# Side-chain swaps in a nanobody against a Bifidobacterium UPF0102 protein

The target is GA0061077_0641, a UPF0102 family protein from Bifidobacterium.

Target sequence: MDNNIASVQQLTKHYNTKASVEPSEDTEENSLAQLEQKLTAPALSNKQLGAVGEQYAAAWLGKLGWQVLARNWKTRFGELDIIMITDEHIVVFVEVKTRRARRFGTPQEAITSHKQAHLRHAATLWLAGPGKSVYRTGIRFDAMSIHLEGNTPKVQHIPGAF

The site takes in target strand residues Q67 to R71 and I85, a loop spanning P130 to Y135, and parts of nearby helices and loops.

Starting nanobody: QVQLVESGGGLVQAGDSLRLSCAASGLTVSTNNMGWFRQAPGREREFVASINSRGRTLYGTDSVKGRFAISRDNAKNTMYLQMNSLKPEDTAVYYCAAQGRSGVIIGGEYWGQGTQVTVSS

This is the structural model for those sequences.
């Protein structure tokens, strides 16, 4: 799903306007299989690969029982890829990187200290705005990478990566 | 065309209970993320509770105190909010919302017109 839901401006518009029709695509277990097929499609642009990768990441974490609170939430500091909540009521900000091939190193090594600071600032804005009334026992920042080995997505998930 | 219609609001006294209903047409409650929000005068709309397509629930801060419960009846295509031990600070217009199948719980693509709940002391 695109970025127009994630911004403070779009959340305000969403609350105060008539709904527009846009069907959801990933609400059940079979979404991982469908997203796997999309990830392995040969003609994806890098932008399309990243977007499908974020959808795959959310579905993958969804199988752990986590629920999506927001996707692609934009601020002047940057974009929060996925915001989720665990069964233990931890709000998790998940940074996702998707590549066509394996990359050496861990997912957290791909996130610079400068970007980490920007993501923390964006999270503060979300927690003070849309996330203000969401019950939680804590927050956490996770990193997640997805790469393809043949036609099979491989996930590396680092809880608390920064 | 999606339509969400809230009902069950009204004027009650502190300590009373109310059950709000959200009847849906043009979408299926059991396959969509559904939620309740409220807006008190002079305040921003705030999240109250949600139920996702897998039946998992999530509550806002005040609802976590065990006073509110979200549920649905798939045969009636209707979502409910049971509100117990009501307090004057629960006074607000209550809105049901549907997020579609995107999984975005706090925010909505479709909104009802709202139902007023007023709790006197």
């Amino acid at each position: 799903m695109d970025n127009n839901i994630a911004s403070v401006q779009q959340l305000t518009k969403h609350y105060n306007t008539k709904a527009s029709v846009e069907p959801s695509e990933d609400t059940e277990e079979n979404s991982l299989a469908q997203l796997e097929q999309k990830l392995t499609a040969p003609a994806l642009s890098n932008k399309q690969l990243g977007a499908v990768g974020e959808q795959y990441a959310a579905a993958w974490l969804g199988k752990l029982g986590w629920q999506v609170l927001a996707r692609n939430w934009k601020t002047r500091f940057g974009e929060l890829d996925i915001i989720m909540i665990t069964d233990e009521h931890i709000v998790v900000f998940v940074e996702v990187k998707t590549r066509r091939a394996r990359r050496f190193g861990t997912p957290q090594e791909a996130i610079t200290s400068h970007k980490q600071a920007h993501l923390r600032h964006a999270a503060t804005l979300w927690l003070a705005g849309p996330g203000k009334s969401v019950y939680r026992t804590g927050i956490r920042f996770d990193a997640m990478s997805i790469h393809l080995e043949g036609n099979t997505p491989k996930v590396q998930h680092i809880p608390g990566a920064f | 065309q999606v339509q969400l219609v809230e009902s069950g609001g009204g004027l009650v006294q502190a300590g009373d209970s109310l059950r709000l209903s959200c009847a849906a047409s043009g979408l299926t409650v059991s396959t969509n993320n559904m939620g309740w929000f409220r807006q008190a005068p002079g305040r921003e709309r705030e999240f109250v509770a949600s139920i996702n397509s897998r039946g998992r629930t999530l509550y806002g801060t005040d609802s976590v105190k065990g006073r509110f419960a979200i549920s649905r009846d798939n045969a009636k295509n209707t979502m409910y909010l049971q509100m117990n031990s009501l307090k004057p600070e629960d006074t607000a217009v209550y809105y049901c919302a549907a997020q579609g199948r995107s999984g975005v719980i706090i925010g909505g693509e479709y909104w009802g017109q709202g139902t007023q709940v007023t709790v006197s002391s």

Residues are numbered sequentially along each chain, not by an antibody scheme. All structures, and all verdicts on whether a swap helps or harms binding, are computed rather than measured. Each variant is built on and compared with the best design so far, called the reference.

## 1. N52L

Binder N52, in CDR2, hydrogen-bonds to target Q67. With leucine there, the variant ranks far worse and is dropped. No reliable pose emerges, so the reason is uncertain, but leucine's inability to form that bond is a plausible one.

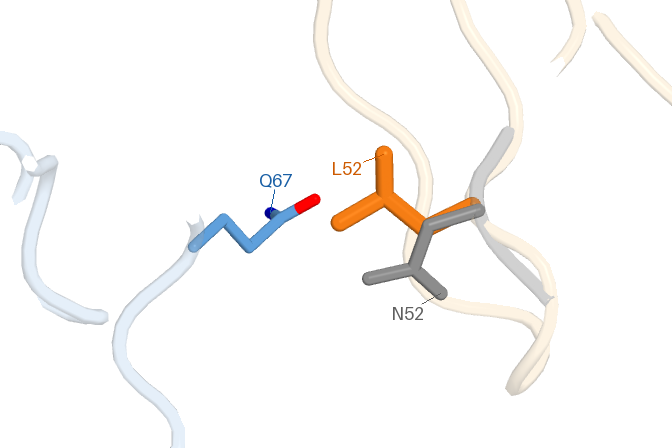
N52L laid onto the reference pose beside target Q67, with the old side chain gray, the new one orange and target residues blue. In every panel, a dashed line is a polar contact in that particular model; the text counts only contacts that most of the models share.

## 2. I106L

In CDR3, I106 rests against target P130 and V134. The swap ranks better and becomes the reference. In a shifted pose, L106 nestles against target L69, W126 and V134 and forms a backbone hydrogen bond with L69. Leucine branches farther from the backbone than isoleucine, which probably fits this hydrophobic patch better.

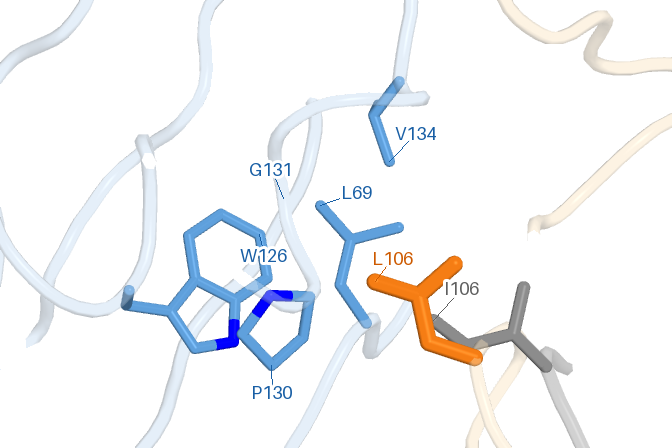
I106L among target L69, W126, P130 and V134.

## 3. E109R

Binder E109, in CDR3, only grazes target K18 and A19. Reversing its charge ranks worse, and the reference stands. R109 brushes target H14, and as the pose moves, binder V104 meets target A70 while binder R54 loses its salt bridge to target E28. The cost may lie in this rearrangement.

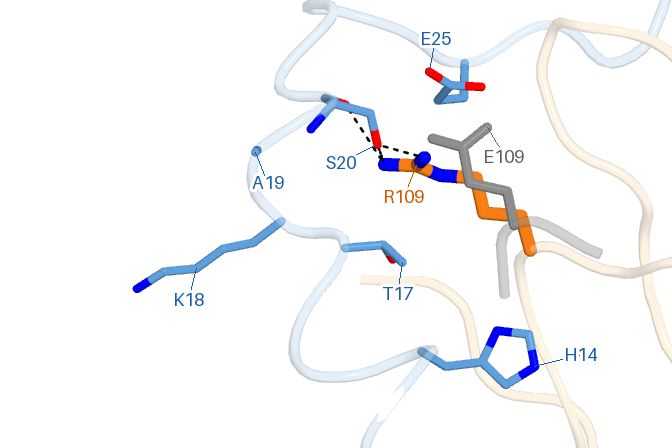
E109R near target H14, K18 and A19.

## 4. Q99S and E109R

CDR3 residue Q99 has no stable contact with the target, while E109 skims target K18 and A19. Together the swaps rank better, and both are carried forward.

S99 stays out of contact, and R109 just reaches target D26. Binder R101 and V104 gain contacts with target D26 and A70, respectively. Binder R54 trades its salt bridge for a hydrogen bond to the target G62 backbone, and binder I105 releases target Q67 and V68. Only Q99S separates this variant from the previous one, so serine helps in this setting, perhaps by letting CDR3 settle differently.

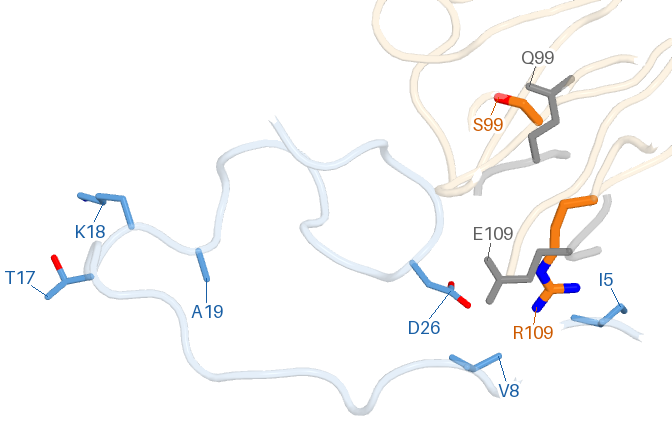
Q99S and E109R with target K18, A19 and D26.

## 5. T31I and V104M

T31 in CDR1 hydrogen-bonds to target E28, and V104 in CDR3 lies against target A70 and R71. This pair ranks far worse and is discarded. Neither new residue holds a contact, and binder R54 loses its bond to target G62, although binder I105 meets target L69. Isoleucine lacks the hydroxyl and methionine may be too long, but their effects cannot be separated.

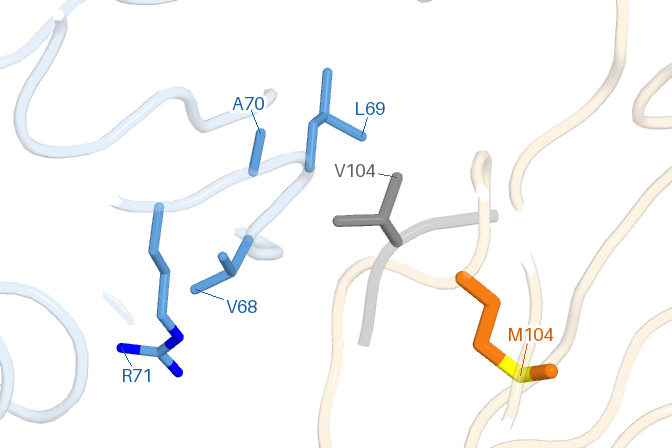
V104M beside target V68, L69, A70 and R71.

## 6. G26S and T28L

In CDR1, G26 lightly touches target T27, and T28 does the same with target E28. The variant ranks worse, leaving the reference unchanged. The pose shifts and both faint contacts disappear. Such small losses explain little, though an altered loop shape could contribute.

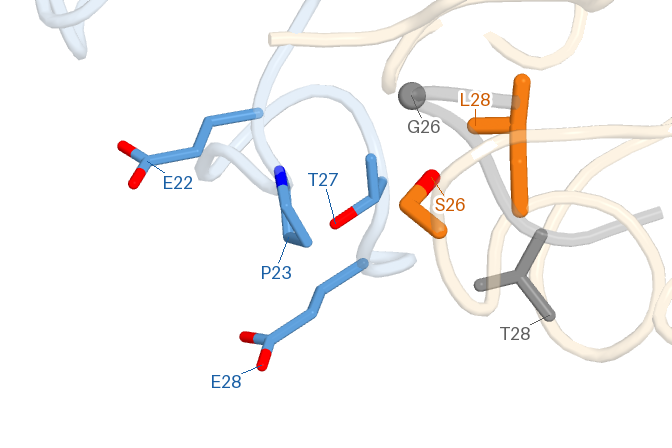
G26S and T28L near target T27 and E28.

## 7. L27N and L106V

CDR1 residue L27 leans on target T27, while binder L106 sits against target L69, W126 and V134. Replacing both ranks far worse, so the leucines stay. N27 has no lasting contact. V106 makes a backbone hydrogen bond with target L69, but its side chain meets P130 in place of the patch. Lost nonpolar contact at either position could account for the drop.

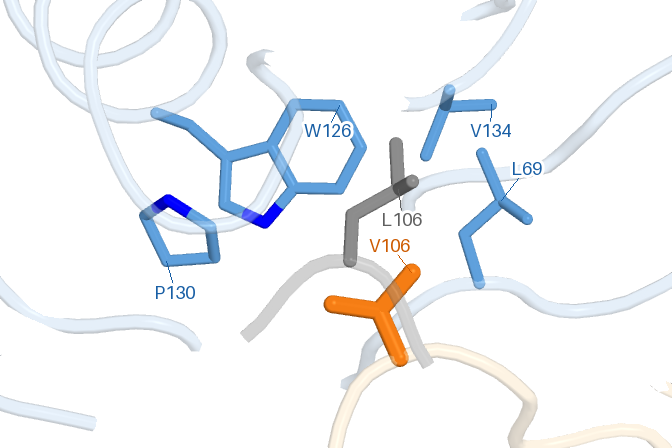
L106V among target L69, W126, P130 and V134.

## 8. R56V

R56 in CDR2 lies along target G65 and Q67 and forms a salt bridge with target D87. Valine ranks worse and is not kept. It retains only the Q67 contact, while binder R54 gains a hydrogen bond to the target W66 backbone. The position seems to benefit from arginine's reach and positive charge.

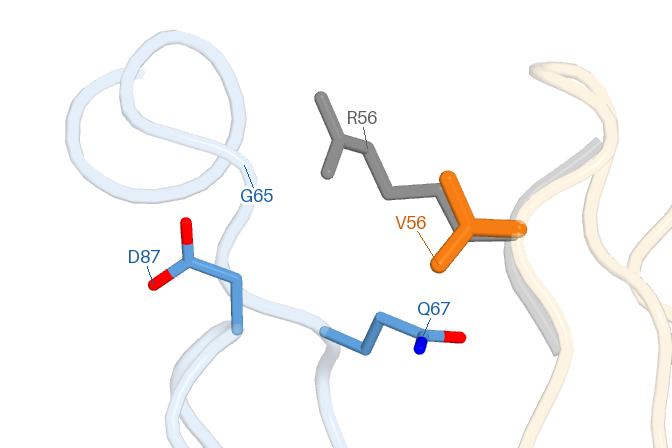
R56V with target G65, Q67 and D87.

## 9. N32G and Y59N

N32 in CDR1 hydrogen-bonds to the backbone of target T27, and Y59 in CDR2 pairs backbone to backbone with target Y135. The result ranks far worse, and neither swap is retained.

G32 loses its contact, whereas N59 preserves the backbone bond. In the shifted pose, binder D62 leaves target Y135, and binder R43 approaches the similarly charged target K132. The missing CDR1 bond, a looser loop or the removal of the tyrosine ring could each contribute.

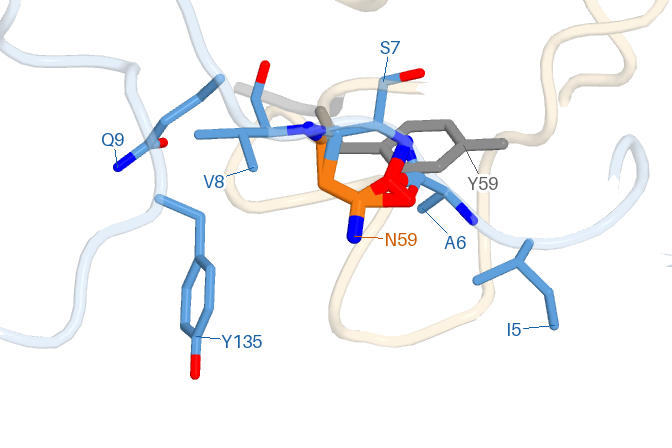
Y59N near target Y135 and I5 to Q9, with the old binder laid onto the new pose.

## 10. G108A

G108 in CDR3 makes no persistent contact with the target. Alanine ranks better, giving a new reference. The pose shifts, but A108 makes no steady contact either, so contacts do not explain the gain. Alanine is less flexible than glycine and may steady the loop near binder L106.

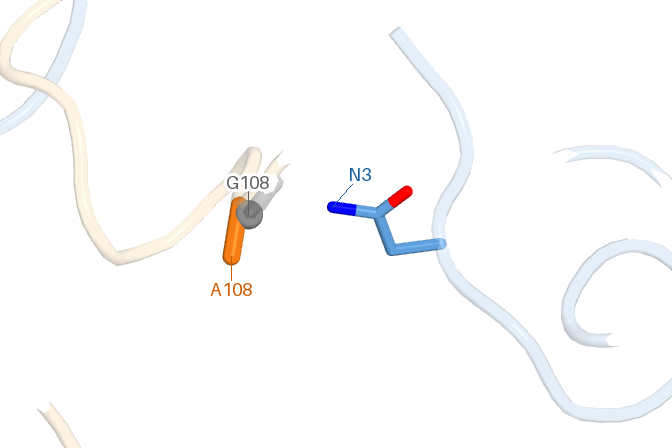
G108A near target N3, with the old binder laid onto the new pose.

## 11. S53T

S53 in CDR2 is in marginal contact with target E29. The variant ranks about the same, so the reference keeps serine. T53 hydrogen-bonds to E29, binder T28 and T31 bond to target D26, and binder V2 meets target E25. Meanwhile, binder S102 loses its backbone hydrogen bond to target R71. The added contacts with this acidic stretch apparently bring little net benefit.

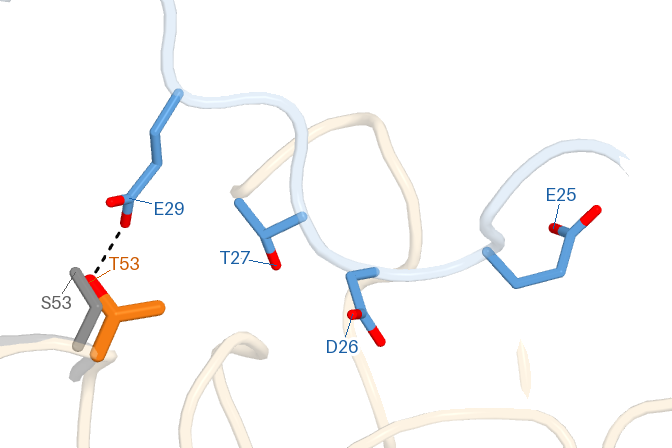
S53T beside target E25, D26, T27 and E29.

## 12. L106V and R109E

In CDR3, L106 occupies the target patch of L69, W126 and V134, and R109 brushes target L11 and E22. The combination ranks far worse and is set aside. V106 again meets only target P130, and E109 has no stable partner. Backbone hydrogen bonds from binder T61 to target S133 and from binder S102 to target R71 are lost. Valine may be too short for the patch, though this variant alone cannot assign blame.

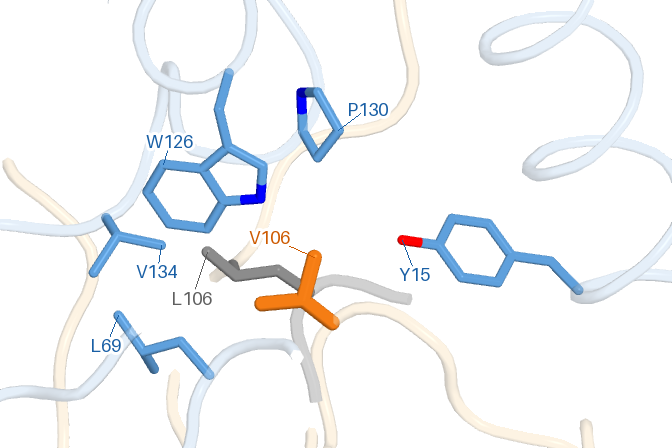
L106V with target Y15, L69, W126, P130 and V134.

## 13. Y110S

CDR3 residue Y110 touches target V21 in the starting design but has no steady contact in the reference. Serine leaves the ranking essentially unchanged and is not adopted. It also lacks a partner, and binder S102 and V104 lose their respective contacts with target R71 and A70. The aromatic ring appears dispensable here.

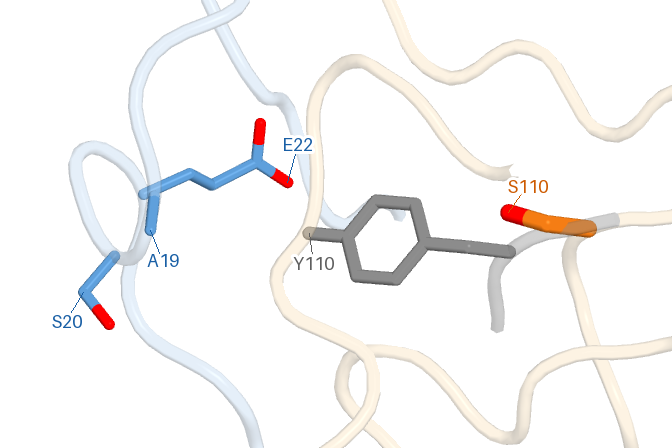
Y110S near target A19, S20 and E22.

## 14. R109E

Binder R109, which grazes target L11 and E22, now changes alone. The variant ranks about level with the reference, which keeps arginine. E109 holds no contact. Binder R54 regains its salt bridge to target E28, while binder T57 and S102 lose backbone hydrogen bonds to the target strand. Charge at 109 seems unimportant in this background, pointing to L106V as the main liability in variant 12.

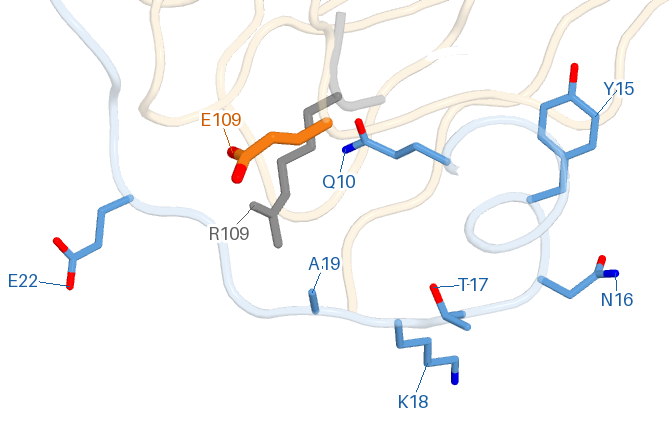
R109E near target Y15, K18, A19 and E22.

## 15. N33S

N33 in CDR1 has no regular partner on the target. The swap ranks much the same and is not carried forward. S33 is equally unengaged, which probably explains the tolerance. Elsewhere, binder V104 moves from target A70 to L69, binder R101 gains a backbone bond with target E29, and binder S102 loses its bond to target R71.

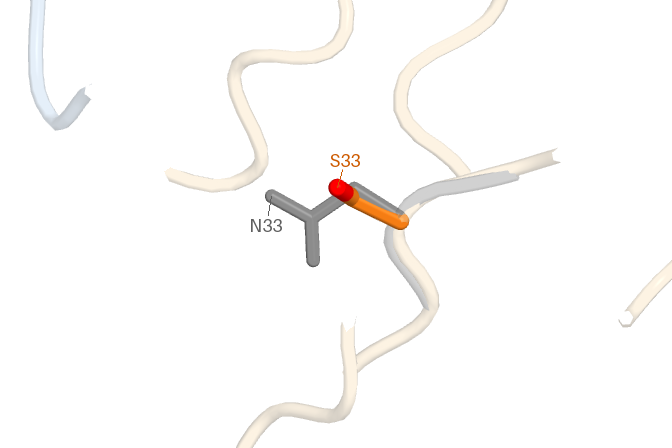
N33S with the old binder laid onto the new pose and no target residue close enough to draw.

## 16. L106D

This swap replaces the CDR3 leucine that contacts target L69, W126 and V134. Aspartate ranks worse, and leucine remains. D106 lies against target A70 instead, and binder R101 moves toward target R71, gaining a backbone hydrogen bond but bringing like charges together. A carboxylate is costly to bury, which likely keeps it out of the hydrophobic patch.

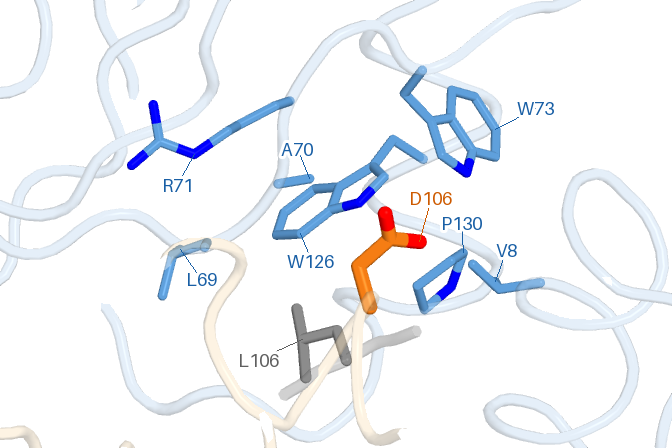
L106D among target L69, A70, R71 and W126.

## 17. G103Y and V104K

In CDR3, G103 skims target V68, and V104 rests on target A70 and R71. The pair ranks far worse and is dropped. Y103 contacts target E29, V68 and R71 and hydrogen-bonds to R71. K104 keeps valine's partners, but binder S102 loses its backbone bond. The contacts do not explain so large a fall. Losing glycine's flexibility or placing lysine beside the positive target R71 might be responsible.

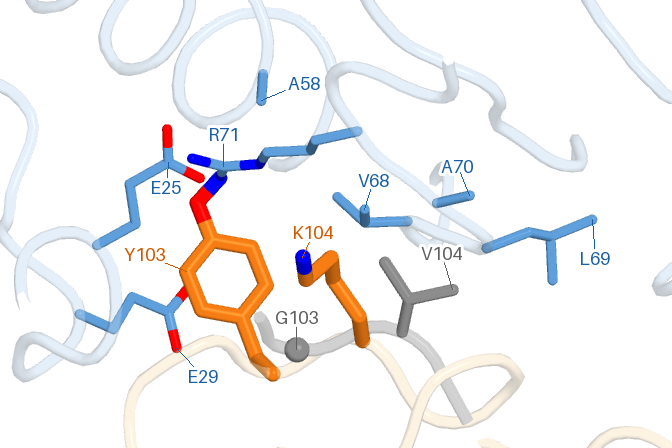
G103Y and V104K with target E29, V68, A70 and R71.

## 18. L58I

L58 in CDR2 sits against target Q67 and I85. Its isomer ranks worse, so the reference holds. I58 keeps both partners, but the pose shifts, and binder R101 hydrogen-bonds to target N30 while nearing the positive target K38. Branching closer to the backbone may fit this surface less well.

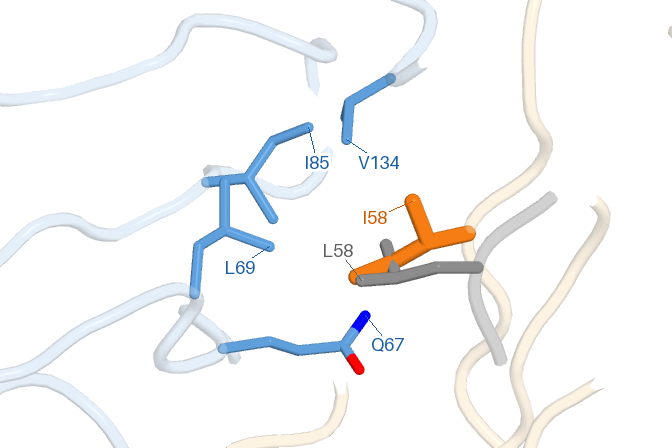
L58I beside target Q67, L69, I85 and V134.

## The best design and what the target favors

The best design is variant 10, carrying Q99S, I106L, G108A and E109R. It ranks far better than the start, and its interface is predicted with confidence.

Final nanobody: QVQLVESGGGLVQAGDSLRLSCAASGLTVSTNNMGWFRQAPGREREFVASINSRGRTLYGTDSVKGRFAISRDNAKNTMYLQMNSLKPEDTAVYYCAASGRSGVILGARYWGQGTQVTVSS

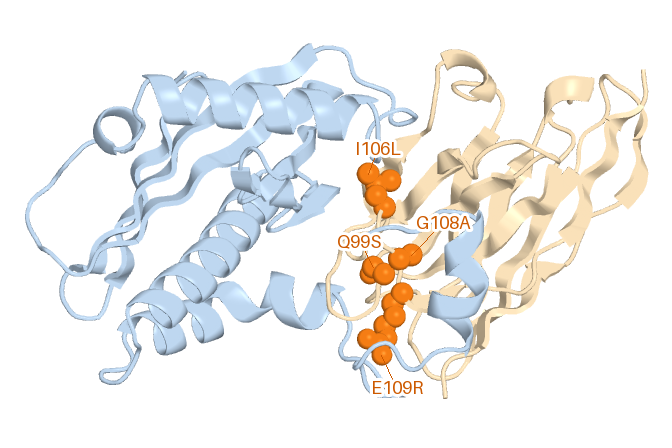
The final complex, with the target pale blue, the binder pale orange and side chains that differ from the start as orange spheres.

The predictions favor an interface carried by CDR2 and CDR3. At binder position 106 they prefer leucine, which reaches target L69, W126 and V134, over isoleucine, valine or aspartate. In CDR2 they favor a hydrogen-bonding side chain at 52 for target Q67, a long positive one at 56 for target D87, and leucine at 58 against target Q67 and I85.

Around these positions, the modelled binder uses backbone hydrogen bonds from F47 and T61 to target S133, from T57 to target Q67 and from Y59 to target Y135. Binder D62 and K65 also lie against Y135, and the compact binder V104 covers target A70 and R71. Serine at 99 and alanine at 108 are favored without steady contact, possibly through loop shape. Binder positions 33, 53, 109 and 110 tolerate the single swaps tried on this design, and the bond from binder S102 to target R71 appears expendable.

The predictions argue against leucine at 52, valine at 56, isoleucine at 58, and a short or acidic side chain at 106. Paired swaps also suggest caution about stripping CDR1 contacts or enlarging binder residues 103 and 104, even when the larger side chains touch more of the target.